Researcher: The surface in question is a mostly helical face of a secreted protein from Mycobacteriaceae, and a small 64-residue protein is modelled against it. The sequences come first.

Target: MAGAFFVLASAVPATAEPNGTAPSLPAFAPHPSDWAPNYTVFPYNLWQVRVTPEQIDAQRESCQWFNAQYGTLMSQIVGFQNFLGAQHDYWTAPGVQAAGDAVRANVDQSASFLDPRAHTLYITNYPDQSQYSPLYNGDSIYHLWYQLTQISDKIAKQQPSGVINANIATANVYGNVIRDSGVCNGA
Starting binder: MTFEEFEELFSAFVAASETMTREDVDAAERRGNEASEADFPVEFRAMKKVIAELRERFDREARR

Computed backbone of the complex, before any changes:
């Protein structure tokens, strides 16, 4: 009986690092498709003036990333935030620096994938931007990208979990905008 | 106001929102309405969504 309990305890990776160390995410590889944003949400005549093939490609590829990795990445970031908070924001506590480095590597990888696409999708100074959705939800990709860069920067600067939370919570808001709009459906 | 300045203010609002009262949310909405929707349309929409979710939470809490 004691050996069975010891085996059960040793089967728990509790002898391993704290549960705040995120596994590596694979580098996202977008794939070609004929997917495009739903232009019926965006007036067709403005579509021809404001939307380029490059923007359609950037949105397709960003949406493919979003559908494949966004949820897991955010769960990993929140997991690190919770671990740091549980250590009372002591970056010198065992495992905290390693967990921060691991999640930051995944954040930086996703931010690097999004960076050129987010900049292609960032559209300013249309008079009716507040009313038209498909590329403005792609513009939400830009805001999500920016928040990821801020999460990475604050982790690198060993900021407290509450300070990093400002960016984590805001990234979640933009992710919810993308998800709830359905703009990435089928990508 | 720059994009980065607006995003910092919005991030602070989002972070504080879990502890805001109804009066705090009303005040934040008035300040957010002073920001130009034409300059920050995505952020304005995101702000309104957060405010709507907070108000729904207040209404649920009032019912118990």
């Amino acid at each position: 009986m004691a050996g069975a309990f010891f085996v059960l305890a040793s089967a728990v990776p509790a002898t391993a690092e704290p549960n705040g160390t995120a596994p590596s995410l694979p580098a996202f590889a977008p794939h070609p498709s004929d997917w495009a944003p739903n232009y019926t949400v965006f007036p067709y005549n403005l579509w021809q003036v404001r939307v380029t093939p490059e923007q359609i490609d950037a949105q397709r590829e960003s949406c493919q990333w979003f559908n494949a990795q966004y949820g897991t990445l955010m769960s990993q970031i929140v997991g690190f935030q919770n671990f740091l908070g549980a250590q009372h924001d002591y970056w010198t506590a065992p495992g905290v620096q390693a967990a921060g480095d691991a999640v930051r590597a995944n954040v930086d990888q996703s931010a690097s994938f999004l960076d050129p696409r987010a900049h292609t999708l960032y559209i300013t100074n249309y008079p009716d931007q507040s009313q038209y959705s498909p590329l403005y939800n792609g513009d939400s990709i830009y805001h999500l990208w920016y928040q990821l860069t801020q999460i990475s920067d604050k982790i690198a600067k060993q900021q407290p979990s509450g300070v990093i939370n400002a960016n984590i919570a805001t990234a979640n808001v933009y992710g919810n905008v993308i998800r709830d709009s359905g703009v990435c459906n089928g990508a | 106001m720059t994009f980065e300045e607006f995003e910092e203010l919005f991030s602070a609002f989002v972070a504080a929102s879990e502890t805001m009262t109804r009066e705090d949310v009303d005040a934040a909405e008035r300040r957010g309405n002073e920001a130009s929707e034409a300059d920050f349309p995505v952020e304005f929409r995101a702000m309104k969504k957060v405010i709507a979710e907070l108000r729904e939470r207040f209404d649920r809490e009032a019912r118990r």

What does the binder cover?

Modeller: It covers a patch rich in tyrosine. The target's Tyr136, Tyr142, His143, Tyr146, Gln147 and Tyr174 offer rings and polar groups, while Ala166, Ala169, Thr170 and Val173 form a smoother stretch. Two binder helices meet it. From helix 1, Phe3 packs against Tyr142, His143 and Tyr146, Glu7 hydrogen-bonds to His143, Gln147 and Tyr174, and Phe10 rests on Thr170 and Tyr174. From helix 3, Glu43 hydrogen-bonds to His143, Val50 packs on Val173, and Lys49 forms a salt bridge with Asp180. All of this is computed, not measured: the complexes are models, and each binding effect is a prediction from scoring them.

Researcher: Evaluate Phe3→Trp in helix 1. How does it affect affinity for the target?

Modeller: Predicted affinity decreases greatly, so the parent sequence stays as it is. Phe3 packs on the target's Tyr142, His143 and Tyr146. With Trp3 the model finds no placement it trusts. Tryptophan is also aromatic but larger, so the likely problem is size.

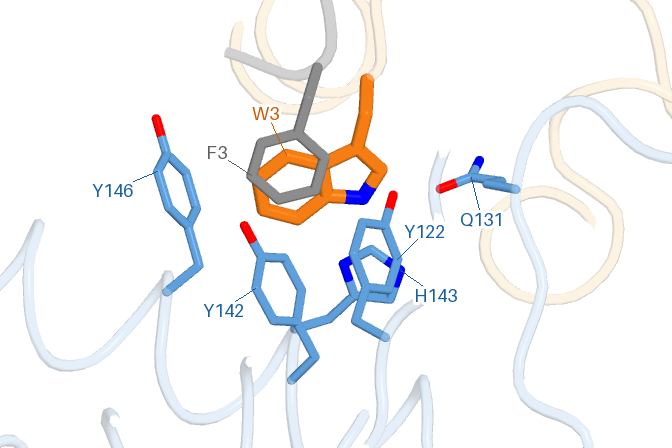
Phe3→Trp, with the old side chain in gray, the new one in orange and target residues including Tyr142, His143 and Tyr146 in blue. The close-ups each come from a single predicted structure, whose polar contacts are dashed; the discussion ignores those that don't recur across predictions.

Researcher: Compared with the parent sequence, does the Glu7→Gly mutant, also in helix 1, have improved binding?

Modeller: No, binding is predicted to decline severely, and the edit is dropped. Glu7 hydrogen-bonds to the target's His143, Gln147 and Tyr174. Glycine has no side chain to replace any of that, which plausibly explains why the model no longer settles on a reliable pose.

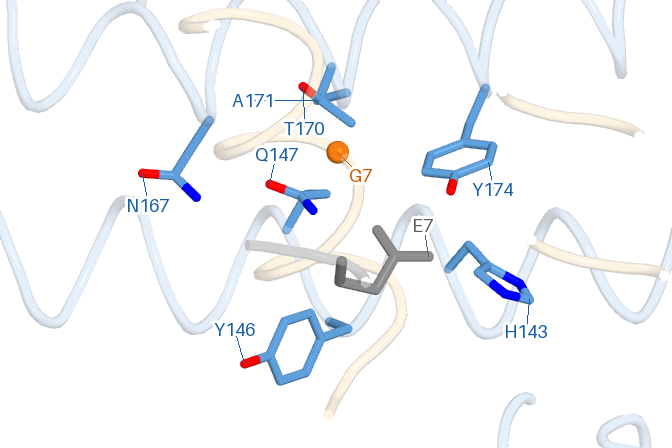
Glu7→Gly laid onto the earlier design's pose, near the target's His143, Tyr146, Gln147 and Tyr174.

Researcher: Real talk, is Phe3→His bad news for binding?

Modeller: Yes, predicted binding suffers badly, and Phe3 remains. Histidine keeps a ring, but a smaller and more polar one. That probably suits the packing against Tyr142, His143 and Tyr146 poorly, and again no dependable pose emerges.

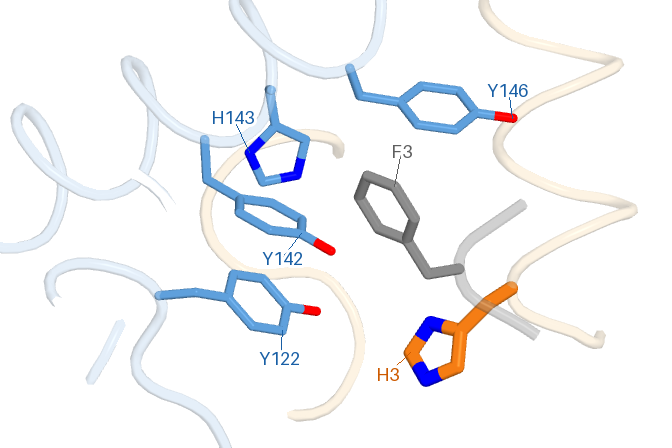
Phe3→His laid onto the earlier design's pose, beside the target's Tyr142, His143 and Tyr146.

Researcher: Following Glu7→Leu, how does the binder compare with the parent sequence?

Modeller: It is expected to bind far worse than the parent, which stays unchanged. Leucine has bulk but can't hydrogen-bond through its side chain, so the polar links to His143, Gln147 and Tyr174 have no substitute. The model has no trustworthy pose here either. Filling the space seems not to be enough.

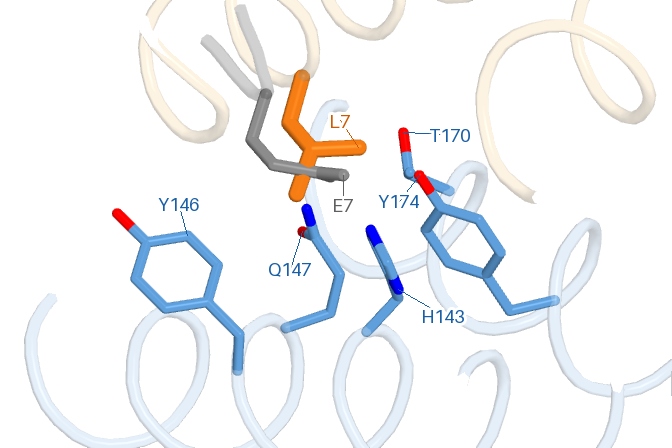
Glu7→Leu laid onto the earlier design's pose, with the target's His143, Tyr146, Gln147, Thr170 and Tyr174.

Researcher: What happens to binding when the binder carries Glu7→Gln, which keeps the size and the polarity?

Modeller: Binding probably deteriorates, and by a large margin, so Glu7 stays. Glutamine is nearly the same size and can still hydrogen-bond, but it lacks the negative charge. That points to the charge as something this site needs, though with no confident placement for Gln7 there are no new contacts to test the idea.

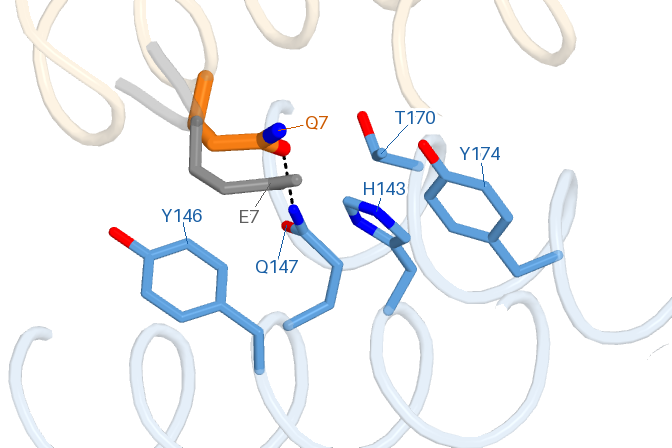
Glu7→Gln near the target's His143, Tyr146, Gln147, Thr170 and Tyr174.

Researcher: Does Arg45→Met, in helix 3, give the target a stronger partner than the parent sequence?

Modeller: No, an equivalent one by prediction, and the parent sequence is kept. Arg45 only grazes the target's Gln131, and Met45 has no lasting contact. The pose moves a little, and the binder's Pro41 now packs on Tyr132. With so little resting on Arg45 in this model, a level result is unsurprising.

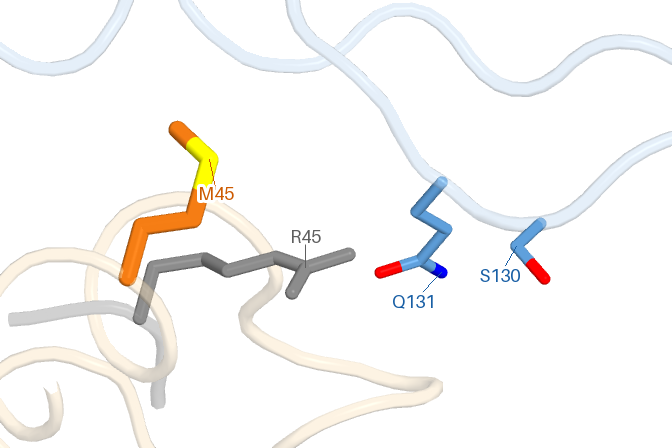
Arg45→Met near the target's Ser130 and Gln131.

Researcher: Evaluate Ala15→Gly in helix 1. What does it do to affinity?

Modeller: Predicted affinity increases, and the edit is carried forward. Ala15 packs on the target's Ala166, whereas Gly15 makes only faint contact with Phe6, Asn165 and Ala166. The contacts don't explain the gain: on paper they get weaker. Less bulk against this close surface may help, but that is a guess.

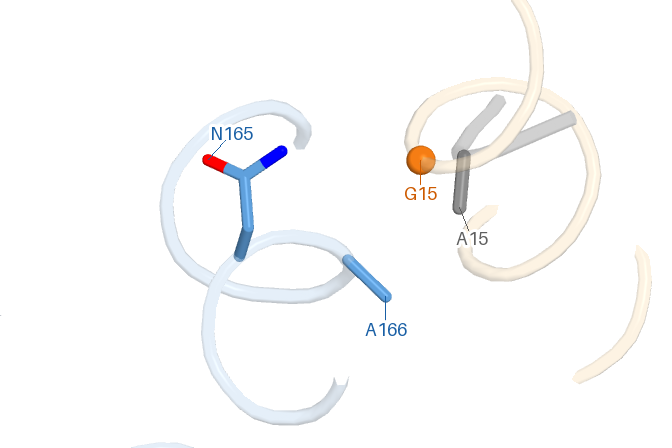
Ala15→Gly beside the target's Asn165 and Ala166.

Researcher: With Gly15 now in the parent sequence, does the Ala46→Val mutant, in helix 3, bind better?

Modeller: Yes, binding is predicted to improve, and Val46 joins the parent sequence. Ala46 packs on the target's Tyr174; Val46 keeps that contact and adds Val177. The larger nonpolar side chain probably covers more of a nonpolar surface. Pro41 also comes to pack on Ser130.

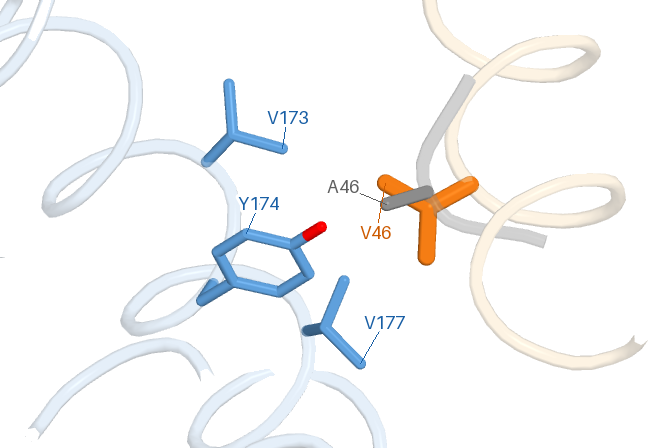
Ala46→Val near the target's Val173, Tyr174 and Val177.

Researcher: Real talk, is Ser36→Pro, in a loop, bad news for binding?

Modeller: It's neutral news: predicted binding is about the same, and Ser36 stays. Neither residue has a steady contact with the target. The pose shifts somewhat, but the residue's distance from the interface fits the lack of effect.

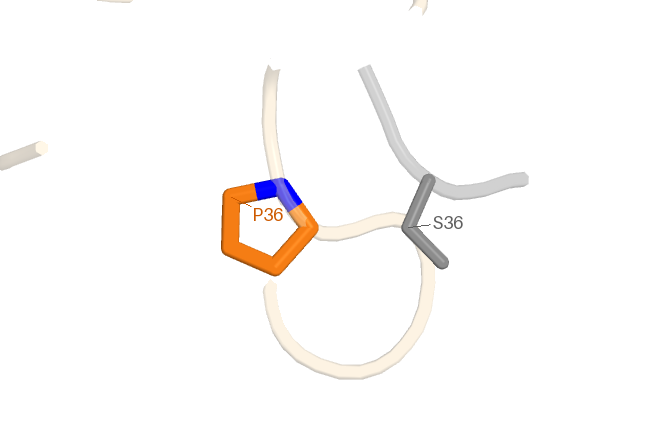
Ser36→Pro in the binder's loop, with no target residue close enough to be drawn.

Researcher: Following Glu18→Pro in helix 1, how does the binder compare with the parent sequence?

Modeller: It binds comparably, according to the prediction, and the parent sequence doesn't change. Glu18 has only a faint contact with the target's Met1, and Pro18 has none that lasts. Proline usually disfavors a helix, yet no penalty shows here. Little contact is at stake, which probably accounts for the result.

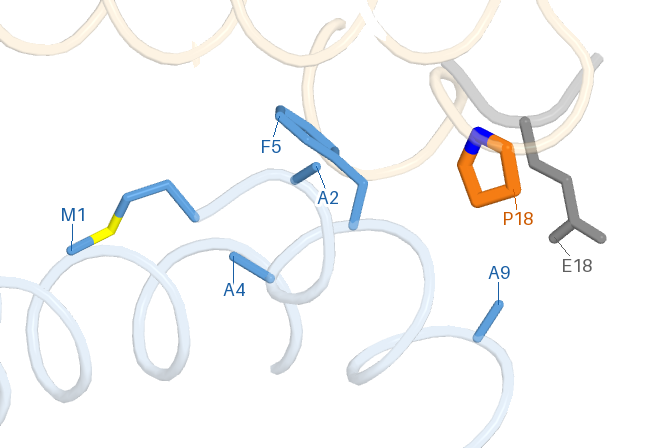
Glu18→Pro near the target's Met1, Ala2, Ala4, Phe5 and Ala9.

Researcher: What happens to binding when the binder carries Glu7→His?

Modeller: Binding probably deteriorates, again by a wide margin, so the edit is rejected. In the current parent, Glu7 packs on the target's Tyr146 and Tyr174 and hydrogen-bonds to Gln147 and Tyr174. His7 instead hydrogen-bonds to His143 and packs on His143 and Tyr174. The pose shifts, and the binder's Ser11 loses its hydrogen bond to Gln147. A hydrogen bond alone doesn't rescue the site; the missing negative charge is a likely reason, as with glutamine.

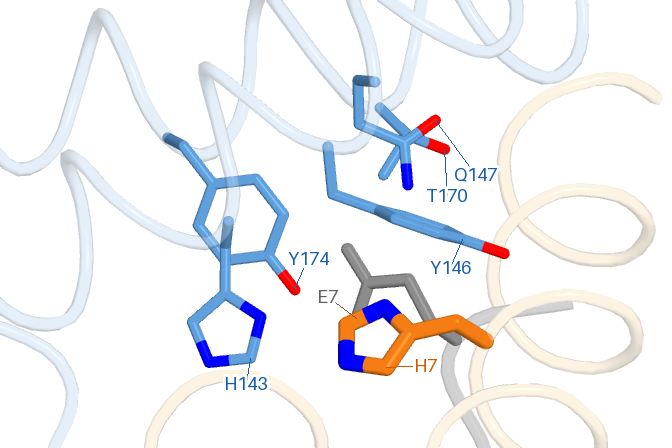
Glu7→His near the target's His143, Tyr146, Gln147, Thr170 and Tyr174.

Researcher: Does Glu43→Asp, in helix 3, make a stronger partner than the parent sequence?

Modeller: No, a much weaker one by prediction, and Glu43 is retained. Glu43 both hydrogen-bonds to and packs on the target's His143. Asp43 hydrogen-bonds to His143 and also to Tyr174, but loses the packing, and the pose shifts. The charge is unchanged, so the shorter side chain is the probable cause.

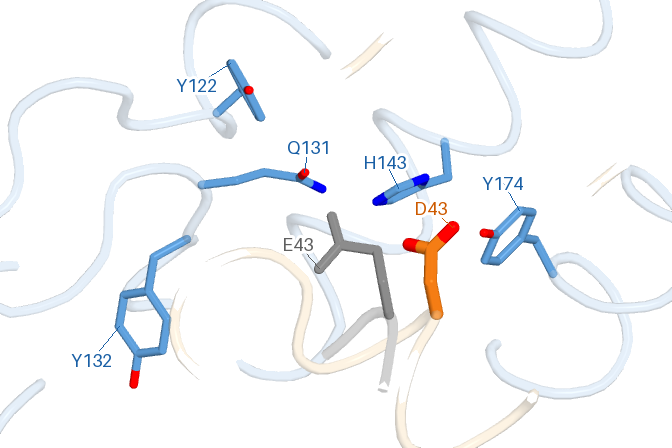
Glu43→Asp near the target's Gln131, Tyr132, His143 and Tyr174.

Researcher: Evaluate Val50→Ile in helix 3. Does affinity change?

Modeller: Predicted affinity increases, and Ile50 enters the parent sequence. The contacts don't make the reason plain. Val50 packs on the target's Val173, while Ile50 has no steady contact. As the pose shifts, the binder's Val46 moves from Tyr174 to Val173, and Val42 takes up packing on Tyr174. The benefit may come through that rearrangement rather than from Ile50 itself.

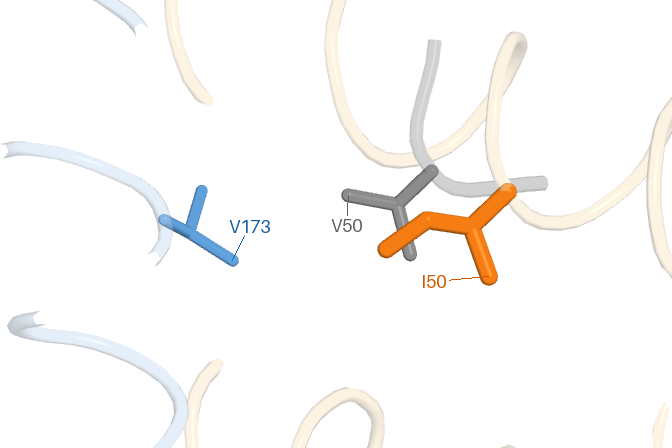
Val50→Ile near the target's Val173.

Researcher: Compared with this parent sequence, does the Phe10→Leu mutant, in helix 1, have improved binding?

Modeller: No, binding is predicted to decline sharply, and Phe10 stays. Phe10 packs on the target's Thr170 and Tyr174, and Leu10 only brushes them. Val46 gains packing on Tyr174, but that doesn't compensate. Losing the aromatic ring beside Tyr174 is the likely cost.

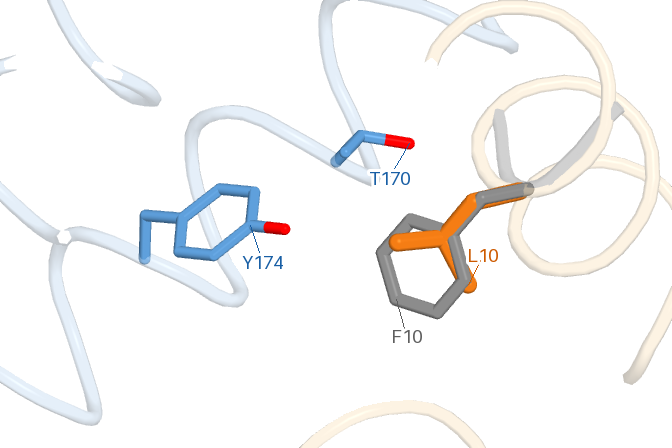
Phe10→Leu beside the target's Thr170 and Tyr174.

Researcher: Real talk, is Ser11→Lys, in the same helix, bad news?

Modeller: Yes, predicted binding suffers heavily, and Ser11 is kept. Ser11 hydrogen-bonds to the target's Gln147 and packs on Ala166. Lysine is much longer and positively charged, which probably doesn't fit such a close contact, and the model reaches no convincing pose.

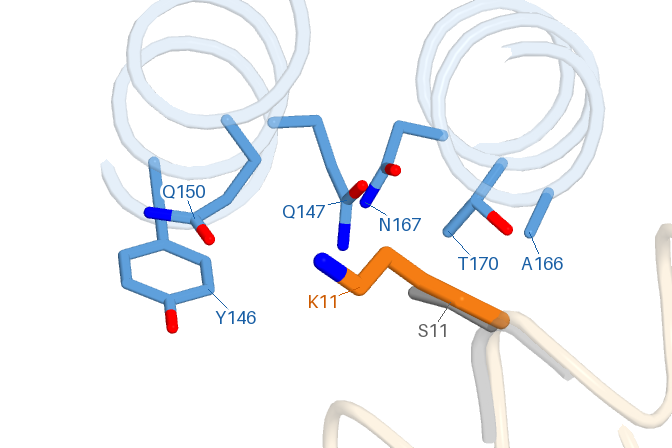
Ser11→Lys laid onto the earlier design's pose, near the target's Tyr146, Gln147, Ala166 and Thr170.

Researcher: Following Phe3→Tyr, how does the binder compare with the parent sequence?

Modeller: It is predicted to bind far worse than the parent, which stands. Tyr3 still packs on the target's Tyr142 and His143 and adds a hydrogen bond to His143, but it loses Tyr146. The pose shifts, Ser11 loses its hydrogen bond to Gln147, and Glu43 trades its packing on His143 for contacts with Tyr174. The added hydroxyl probably disturbs a nonpolar fit.

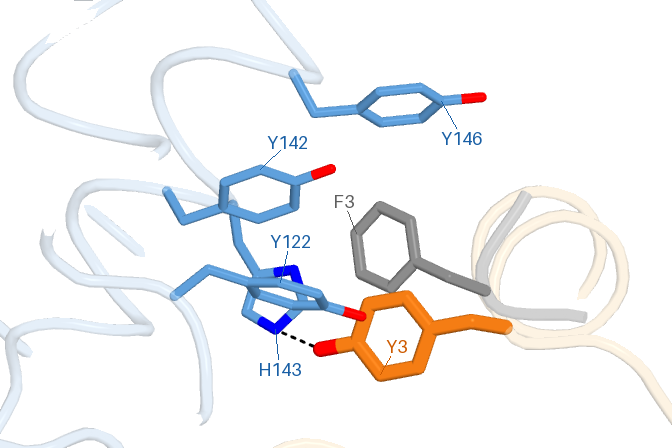
Phe3→Tyr near the target's Tyr142, His143 and Tyr146.

Researcher: Which sequence is the best overall?

Modeller: The one carrying Ala15→Gly + Ala46→Val + Val50→Ile, predicted to bind far better than the starting design.

Final binder: MTFEEFEELFSAFVGASETMTREDVDAAERRGNEASEADFPVEFRVMKKIIAELRERFDREARR

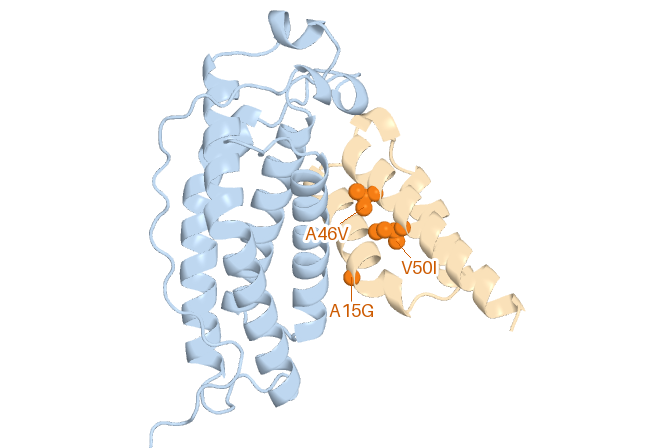
The whole final complex, with the target in pale blue, the binder in pale orange and the side chains that differ from the start as orange spheres.

Researcher: What does this target want from a binder?

Modeller: The predictions favor keeping helix 1's polar and aromatic anchors. Position 3 wants phenylalanine: larger, more polar and hydroxyl-bearing rings all fare far worse. Position 7 wants glutamate, since glycine, leucine, glutamine and histidine all fail there, which suggests that size or hydrogen bonding without negative charge falls short. Position 10 favors an aromatic ring over leucine, and position 11 a small polar residue over a long, charged one. In helix 3, position 43 wants glutamate's full length as well as its charge.

The gains come from small nonpolar adjustments: glycine at 15, valine at 46 and isoleucine at 50. Only valine's benefit has a fairly clear contact behind it. Positions 18 and 36 tolerate proline without predicted gain. Arg45 is less certain: methionine is neutral in the starting design, but in the final model Arg45 hydrogen-bonds to the target's Tyr136, and no edit tests it there. The main things to avoid are disturbing the contacts around His143, Gln147 and Tyr174, and forcing bulk or charge against Ala166.